Mutating a nanobody against a Flavobacterium DUF3592 protein

The target is a DUF3592 domain-containing protein from an unclassified Flavobacterium.

Target sequence: MINKLILKEAQILNFLYLMFILGSLYAVYRGTHRQDYLKQNCEFTIGRAFEYTGTGGNNGFVAYKYFVNGSIYKGDVRRNFEKASPLGKYYVLKYSKIKPEISEIYLNEEVTDSGKIVKAGFKYQKE

Starting nanobody, numbered sequentially along the chain: QVKLQQSGGGLVQPGGSLRLSCAASESISKFLVMGWYRQAPGNQRELVATISVFGSTKYADSVKGRFTISRDNAKNTVYLQMNNLEPGDTAVYYCNLGTAYGTTSTEQYWGQGTQVTVSS

A model of the two together, with the target as the first chain:
């Protein structure tokens, strides 16, 4: 009786461990396939580049922000050191309607139309 | 798969005008960048004009002031108005619709090509 209980408990623990590993692998798999979300259910809006960021002090990324349904979201994109600073400027952005935190900004497609910028959720004040 | 049907083009005298059309089988509002390219015999395909999803335009220097790109979302069509044509504008013109800029080639769609000939 005790040996059967120990074996049953070990089998249950092994199954739970396997399910945890499979669940963790699935979550990583889903996280690394962000391009599927951007291909299947996406919409265009406008994002604003606002800060250089990065680890190790080289600031190799550009942080940007955008709005979806009144909520603010942030993302980053690899910096191109050969191009002029994108900071403070507005660009075309694609986001997933399923997971709006998944986005892609296009730093070669600047938007300067203040009406469209305001419609995208920014408080745009031209001085 | 998005299908692109081009129309317009043909033979024109120098100084003449043509309007190229590119009709898409799906809504063009889903494309980031739409544009026109051209290729003359023996040359690489070159950019002529682009228009973004929010209406920003870019032109090759050789066509600025003469060519105008536009779009009509209701007709799912992109246009290239070509004015004051020169013999150097002779080429096959291709429309291109991209679902993502600069990411992969599998997210771009090309039309079949339209011959434009400017004879002097």
């Amino acid at each position: 009786m005790i040996n059967k209980l120990i074996l049953k408990e070990a089998q249950i623990l092994n199954f739970l461990y396997l399910m945890f590993i499979l669940g963790s692998l699935y979550a990583v798999y889903r996280g690394t396939h962000r391009q599927d979300y951007l291909k299947q259910n996406c919409e265009f809006t406008i994002g604003r580049a606002f800060e250089y960021t990065g680890t190790g002090g080289n600031n190799g990324f550009v942080a940007y922000k955008y709005f979806v349904n009144g909520s603010i979201y942030k993302g980053d994109v690899r910096r191109n050191f050969e191009k002029a600073s994108p900071l403070g400027k507005y660009y075309v952005l694609k986001y997933s309607k399923i997971k709006p935190e998944i986005s892609e900004i296009y730093l070669n497609e600047e938007v300067t139309d203040s009406g469209k910028i305001v419609k995208a959720g920014f408080k745009y004040q031209k001085e | 798969q998005v299908k692109l049907q081009q129309s317009g083009g043909g033979l024109v005298q120098p100084g003449g005008s043509l309007r190229l059309s590119c009709a898409a089988s799906e809504s063009i509002s889903k494309f980031l960048v739409m544009g026109w390219y051209r290729q003359a015999p023996g040359n690489q395909r070159e950019l002529v004009a682009t228009i973004s999803v929010f209406g920003s335009t870019k032109y090759a220097d050789s066509v600025k002031g003469r060519f105008t790109i536009s779009r009509d979302n209701a007709k799912n069509t992109v246009y290239l108005q070509m004015n004051n044509l020169e013999p150097g504008d002779t080429a096959v013109y291709y429309c291109n619709l991209g679902t993502a800029y600069g990411t992969t080639s599998t997210e771009q769609y090309w039309g079949q090509g339209t011959q434009v000939t400017v004879s002097s």

All structures and outcomes here are computational predictions, assessed where the two proteins meet, rather than measurements.

1. The first step mutates nanobody leucine 32 to glutamine. Leu32, in CDR1, rests against the target's Phe44, Val92 and Tyr106. Predicted affinity decreases, and the starting design is kept. The mutant cannot be placed reliably on the target, but a polar amide probably suits this largely hydrophobic patch poorly.

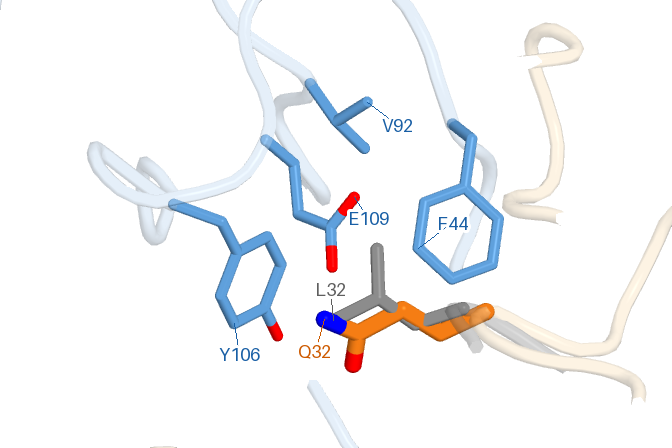
Leucine 32 (gray) to glutamine (orange), with target Phe44, Val92, Tyr106 and Glu109 in blue. Dashes in these pictures mark polar contacts in a single prediction; the text goes by what most predictions agree on, which may be fewer bonds.

2. Next come phenylalanine 54 to valine, serine 56 to lysine and glutamate 107 to tyrosine. In CDR2, Phe54 lies against target Phe44, Thr45, Ile46 and Val92, its backbone hydrogen-bonding to Lys116, while Ser56 grazes target Glu110. In CDR3, Glu107 forms a salt bridge with target Lys39. The modelled interaction gets weaker, and the mutations are dropped. No dependable bound arrangement emerges; losing the aromatic ring or the salt bridge could each contribute.

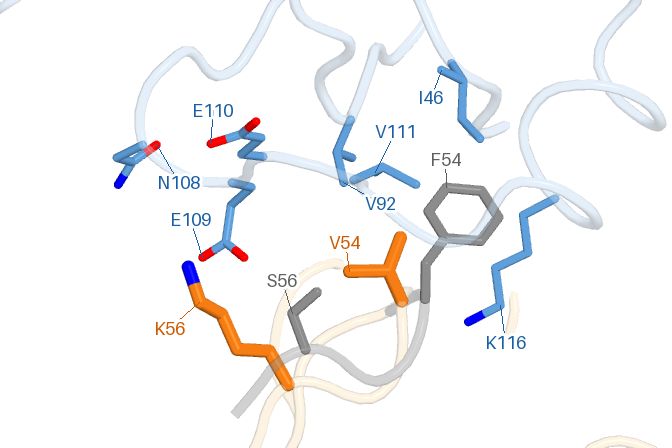
Phenylalanine 54 to valine and serine 56 to lysine, near target Ile46, Val92, Glu110 and Lys116.

3. Serine 56 to asparagine is paired with threonine 103 to serine, in CDR3. The original residues lightly touch target Glu110 and Glu104, respectively. Predicted affinity is essentially unchanged, so the starting design stays. Asn56 hydrogen-bonds to the backbone of target Glu110, while Ser103 has no consistent partner. A new hydrogen bond need not bring a net gain.

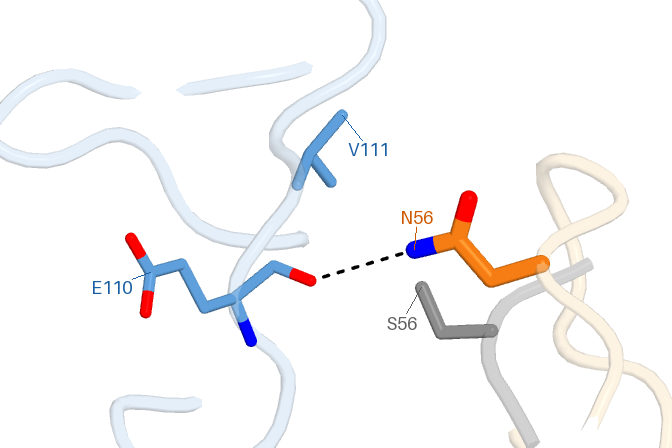
Serine 56 to asparagine, beside target Glu110 and Val111.

4. This step combines methionine 34 to alanine, serine 52 to asparagine and threonine 103 to serine. Met34, in CDR1, makes no lasting target contact; Ser52, in CDR2, brushes target Glu109, and Thr103 brushes target Glu104. The mutant is predicted to bind far more tightly and becomes the best design so far. Asn52 meets target Val92 and hydrogen-bonds to Glu109, and the nanobody's Phe54 now reaches target Val111. Ala34 remains unengaged, and Ser103 only skims target Gln35 and Glu104. Asparagine's longer reach is the likeliest explanation, although the mutations are not tested separately.

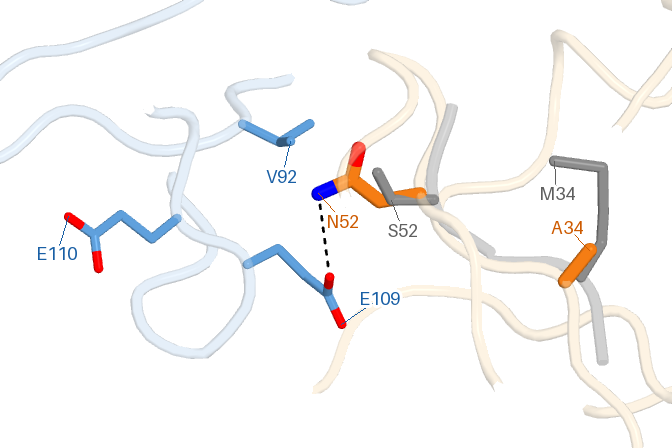
Serine 52 to asparagine and methionine 34 to alanine, with target Val92, Glu109 and Glu110.

5. Serine 56 to asparagine returns, with glutamine 108 to histidine in CDR3. Ser56 now hydrogen-bonds to the backbone of target Glu110, whereas Gln108 has no regular target partner. Predicted affinity increases, and both mutations are carried forward. Asn56 keeps that bond, nestles against target Glu110 and Val111, and hydrogen-bonds to the backbone and side chain of Thr112. In the nanobody, His108 stays unengaged, while Asn52 gains a bond to the target's Glu110 backbone. The contrast with step 3 suggests that the intervening mutations position CDR2 to use the amide better.

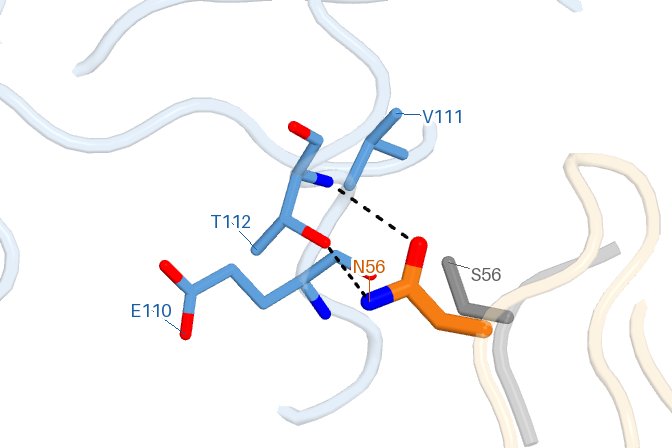
Serine 56 to asparagine, with target Glu110, Val111 and Thr112.

6. Phenylalanine 54 to leucine is tried alone. Phe54 contacts target Phe44, Thr45, Ile46, Val92, Val111 and Lys116. The modelled interaction becomes much weaker, so phenylalanine stays. Leu54 retains the backbone hydrogen bond to target Lys116 but packs against only Ile46 and Val92. The nanobody's Asn52, Val53 and Asn56 also lose contacts. The broad ring apparently fills this site and supports the surrounding loop as a smaller hydrophobic group cannot.

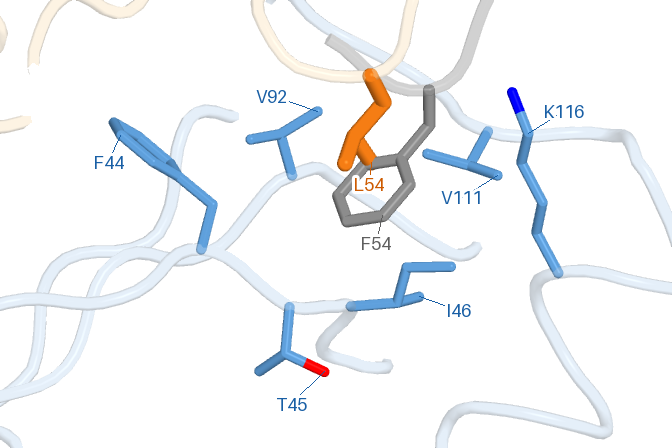
Phenylalanine 54 to leucine, among target Phe44, Thr45, Ile46, Val92, Val111 and Lys116.

7. Leucine 32 to alanine changes a residue now touching target Phe44, Val92, Tyr106 and Glu109. The design is predicted to bind more weakly and is set aside. Ala32 reaches only target Phe44 and Tyr106, and the nanobody shifts, gaining contacts through its Lys30 and Val33 but losing others across CDR2. A methyl group seems too short to span the patch.

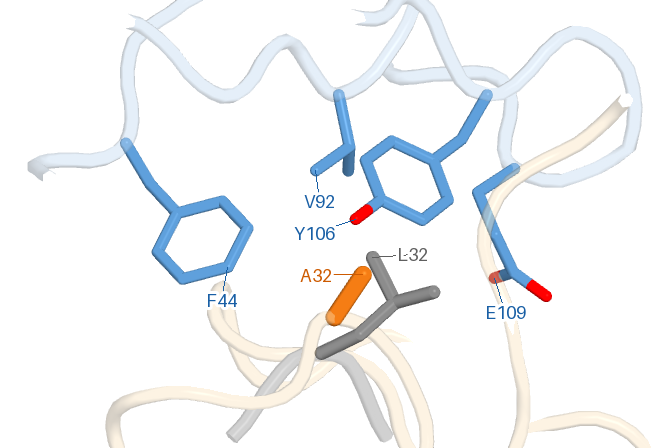
Leucine 32 to alanine, facing target Phe44, Val92, Tyr106 and Glu109.

8. The mutations here are phenylalanine 31 to tyrosine, asparagine 52 to histidine and tyrosine 101 to arginine. Phe31, in CDR1, grazes target Phe44; Asn52 engages target Val92, Glu109 and Glu110; Tyr101, in CDR3, currently lacks a stable contact. Predicted affinity decreases sharply, and none is kept. His52 preserves only the hydrogen bond to target Glu109, and the nanobody moves, loosening other CDR2 contacts. Tyr31 and Arg101 behave like their predecessors, so a poor fit of the histidine ring is a plausible, unproven cause.

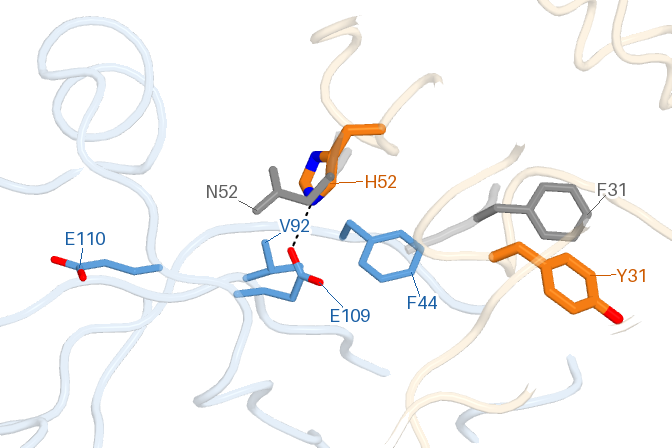
Asparagine 52 to histidine and phenylalanine 31 to tyrosine, with target Phe44, Val92, Glu109 and Glu110.

9. Asparagine 52 to threonine follows. Asn52 sits against target Val92 and hydrogen-bonds to Glu109 and the Glu110 backbone. This variant is predicted to bind far more weakly, and asparagine is retained. There is no trustworthy model of the new contacts, but threonine's short, branched side chain probably cannot reproduce the amide's hydrogen bonds.

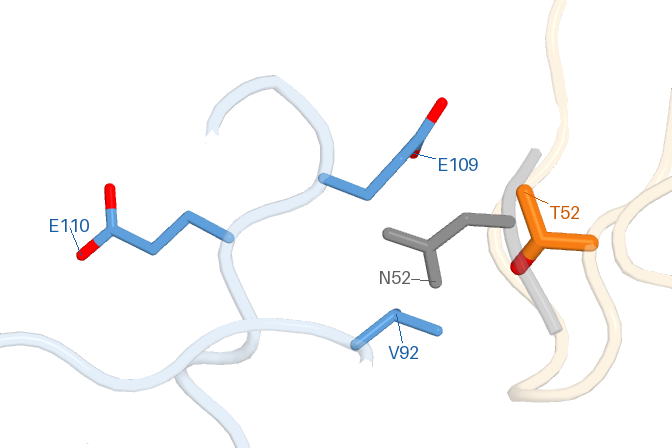
Asparagine 52 to threonine, near target Val92, Glu109 and Glu110.

10. In CDR3, threonine 99 to phenylalanine replaces a residue with no persistent target contact. The modelled interaction gets stronger, making this the best design so far. Phe99 only brushes target Lys94, which does not explain the gain. An indirect effect on the shape of CDR3 is possible.

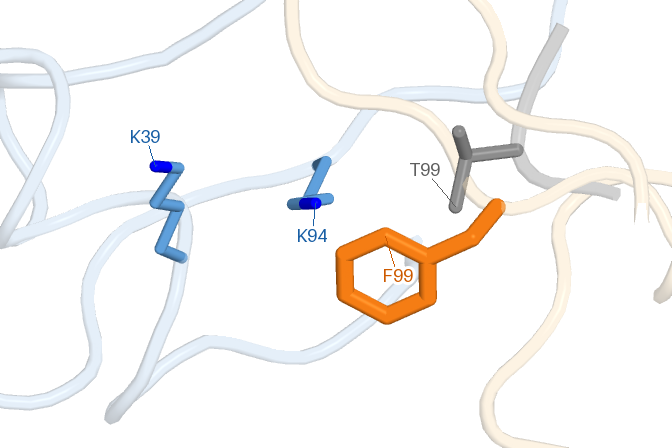
Threonine 99 to phenylalanine, with target Lys39 and Lys94.

11. Serine 29 to alanine, glycine 55 to serine and tyrosine 101 to valine alter each CDR. Ser29 and Gly55 lightly touch target Phe44 and Lys116, respectively, and Tyr101 now leans on target Lys39. Predicted affinity stays about level, and the mutations are not adopted. Ala29 and Ser55 keep their marginal contacts, while Val101 merely skims target Gln35. Nanobody Ser103 gains packing and a hydrogen bond with target Glu104, but Lys58 loses a salt bridge to target Glu109. These changes may cancel.

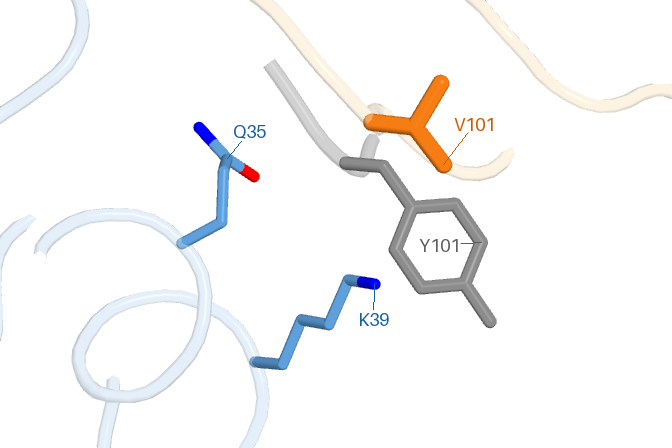
Tyrosine 101 to valine, with target Gln35 and Lys39.

12. Valine 53 to isoleucine adds a carbon to a CDR2 residue lying against target Phe44 and Val92. Predicted affinity decreases, so valine remains. Ile53 touches the same residues, leaving the loss unexplained; perhaps there is little spare room.

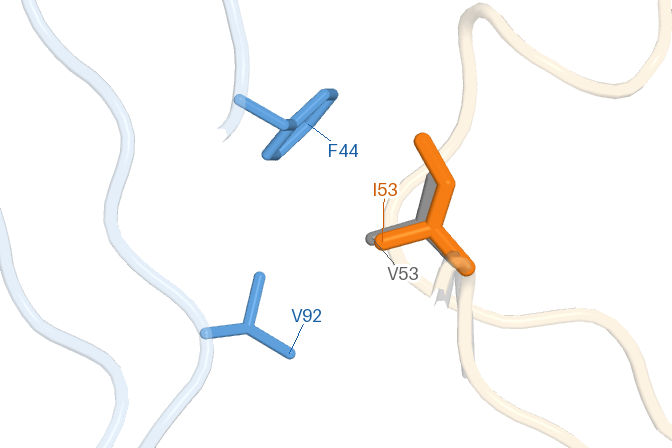
Valine 53 to isoleucine, beside target Phe44 and Val92.

13. This step joins phenylalanine 31 to threonine, leucine 32 to phenylalanine and tyrosine 101 to leucine. Phe31 grazes target Phe44, Leu32 covers target Phe44, Val92, Tyr106 and Glu109, and Tyr101 meets target Lys39. The modelled interaction gets far weaker, and the mutations are discarded. Thr31 disengages, Phe32 keeps leucine's partners, and Leu101 only brushes target Lys39 and Lys94. Crowding at position 32 or the reduced contacts at 31 and 101 could be responsible.

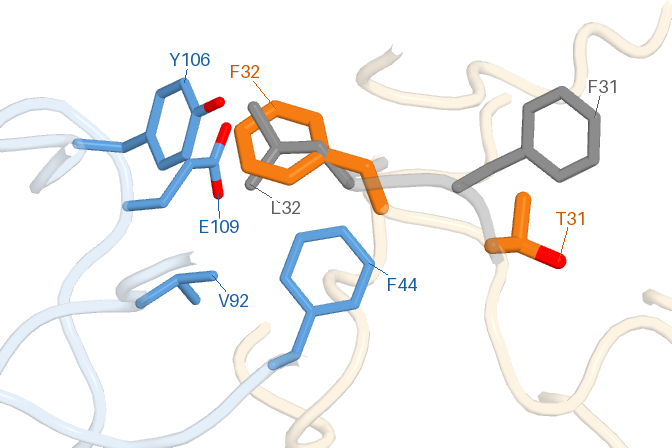
Leucine 32 to phenylalanine and phenylalanine 31 to threonine, with target Phe44, Val92, Tyr106 and Glu109.

14. Asparagine 56 to serine accompanies threonine 106 to serine. Asn56 lies along target Glu110 and Val111 and hydrogen-bonds to Thr112; CDR3's Thr106 has no regular target partner. A large decrease in predicted affinity follows, and neither mutation is kept. Ser56 bonds only to the target's Glu110 backbone, Ser106 stays unengaged, and Asn52 loses its hold on target Val92 and Glu110. Together with step 5, this suggests that the two asparagines support each other.

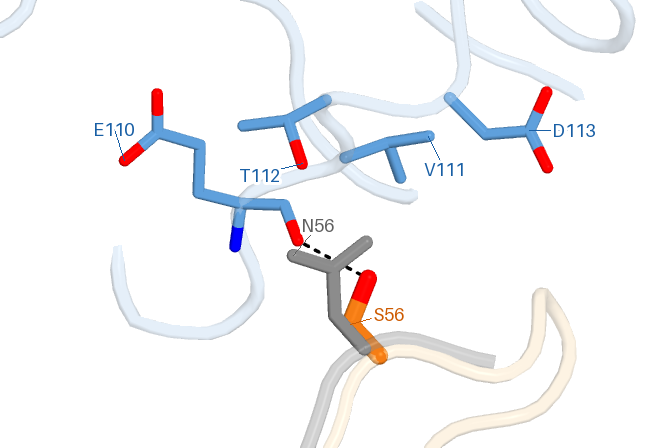
Asparagine 56 to serine, along target Glu110, Val111, Thr112 and Asp113.

15. Valine 33 to arginine places a positive charge in CDR1, where valine just reaches target Glu109. The mutant is predicted to bind much more weakly, and valine stays. Arg33 forms a salt bridge with Glu109, and Phe99 gains contact with target Lys39. However, the nanobody's Asn52 and Val53 come away from target Val92, and Asn52 loses its bond to the target's Glu110 backbone. Accommodating arginine seems to cost more in CDR2 than the charge pair returns.

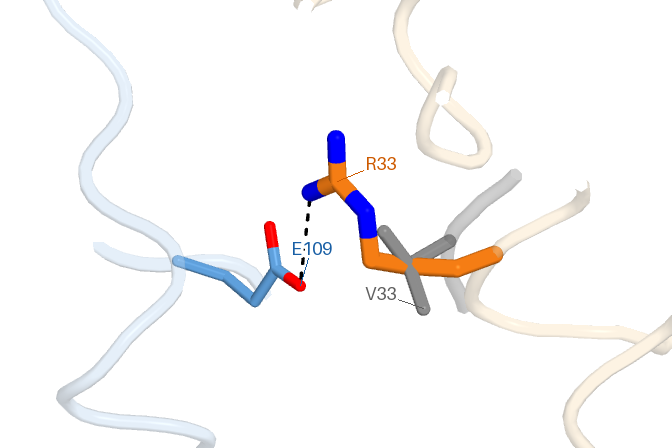
Valine 33 to arginine, with target Glu109.

The best design overall comes from step 10 and is predicted to bind far more tightly than the start, with a confidently modelled interface. It carries methionine 34 to alanine, serine 52 to asparagine, serine 56 to asparagine, threonine 99 to phenylalanine, threonine 103 to serine and glutamine 108 to histidine.

Final sequence: QVKLQQSGGGLVQPGGSLRLSCAASESISKFLVAGWYRQAPGNQRELVATINVFGNTKYADSVKGRFTISRDNAKNTVYLQMNNLEPGDTAVYYCNLGFAYGSTSTEHYWGQGTQVTVSS

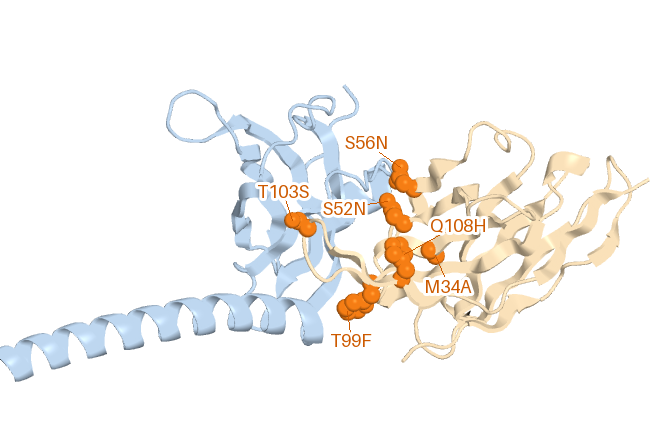
The final complex, with the target pale blue, the nanobody pale orange and its mutated side chains as orange spheres.

The predictions favor a binder that fits hydrophobic side chains closely onto the target's strands around Phe44, Ile46, Val92 and Tyr106. In this nanobody, that means leucine at 32, compact valine at 53 and an aromatic phenylalanine at 54. They also favor asparagine amides at 52 and 56, which hydrogen-bond to the target loop from Glu109 to Thr112, alongside nanobody Lys58 pairing with target Glu109. In CDR3, phenylalanine is preferred to threonine at 99 for unclear reasons, while Ala100 meets target Lys94 and Tyr106, and Tyr101 meets target Lys39. The changes to avoid, by these predictions, are a polar or very small residue at 32, extra bulk at 53, a smaller side chain at 54, replacement of either asparagine, and a new salt bridge gained at the expense of CDR2's contacts.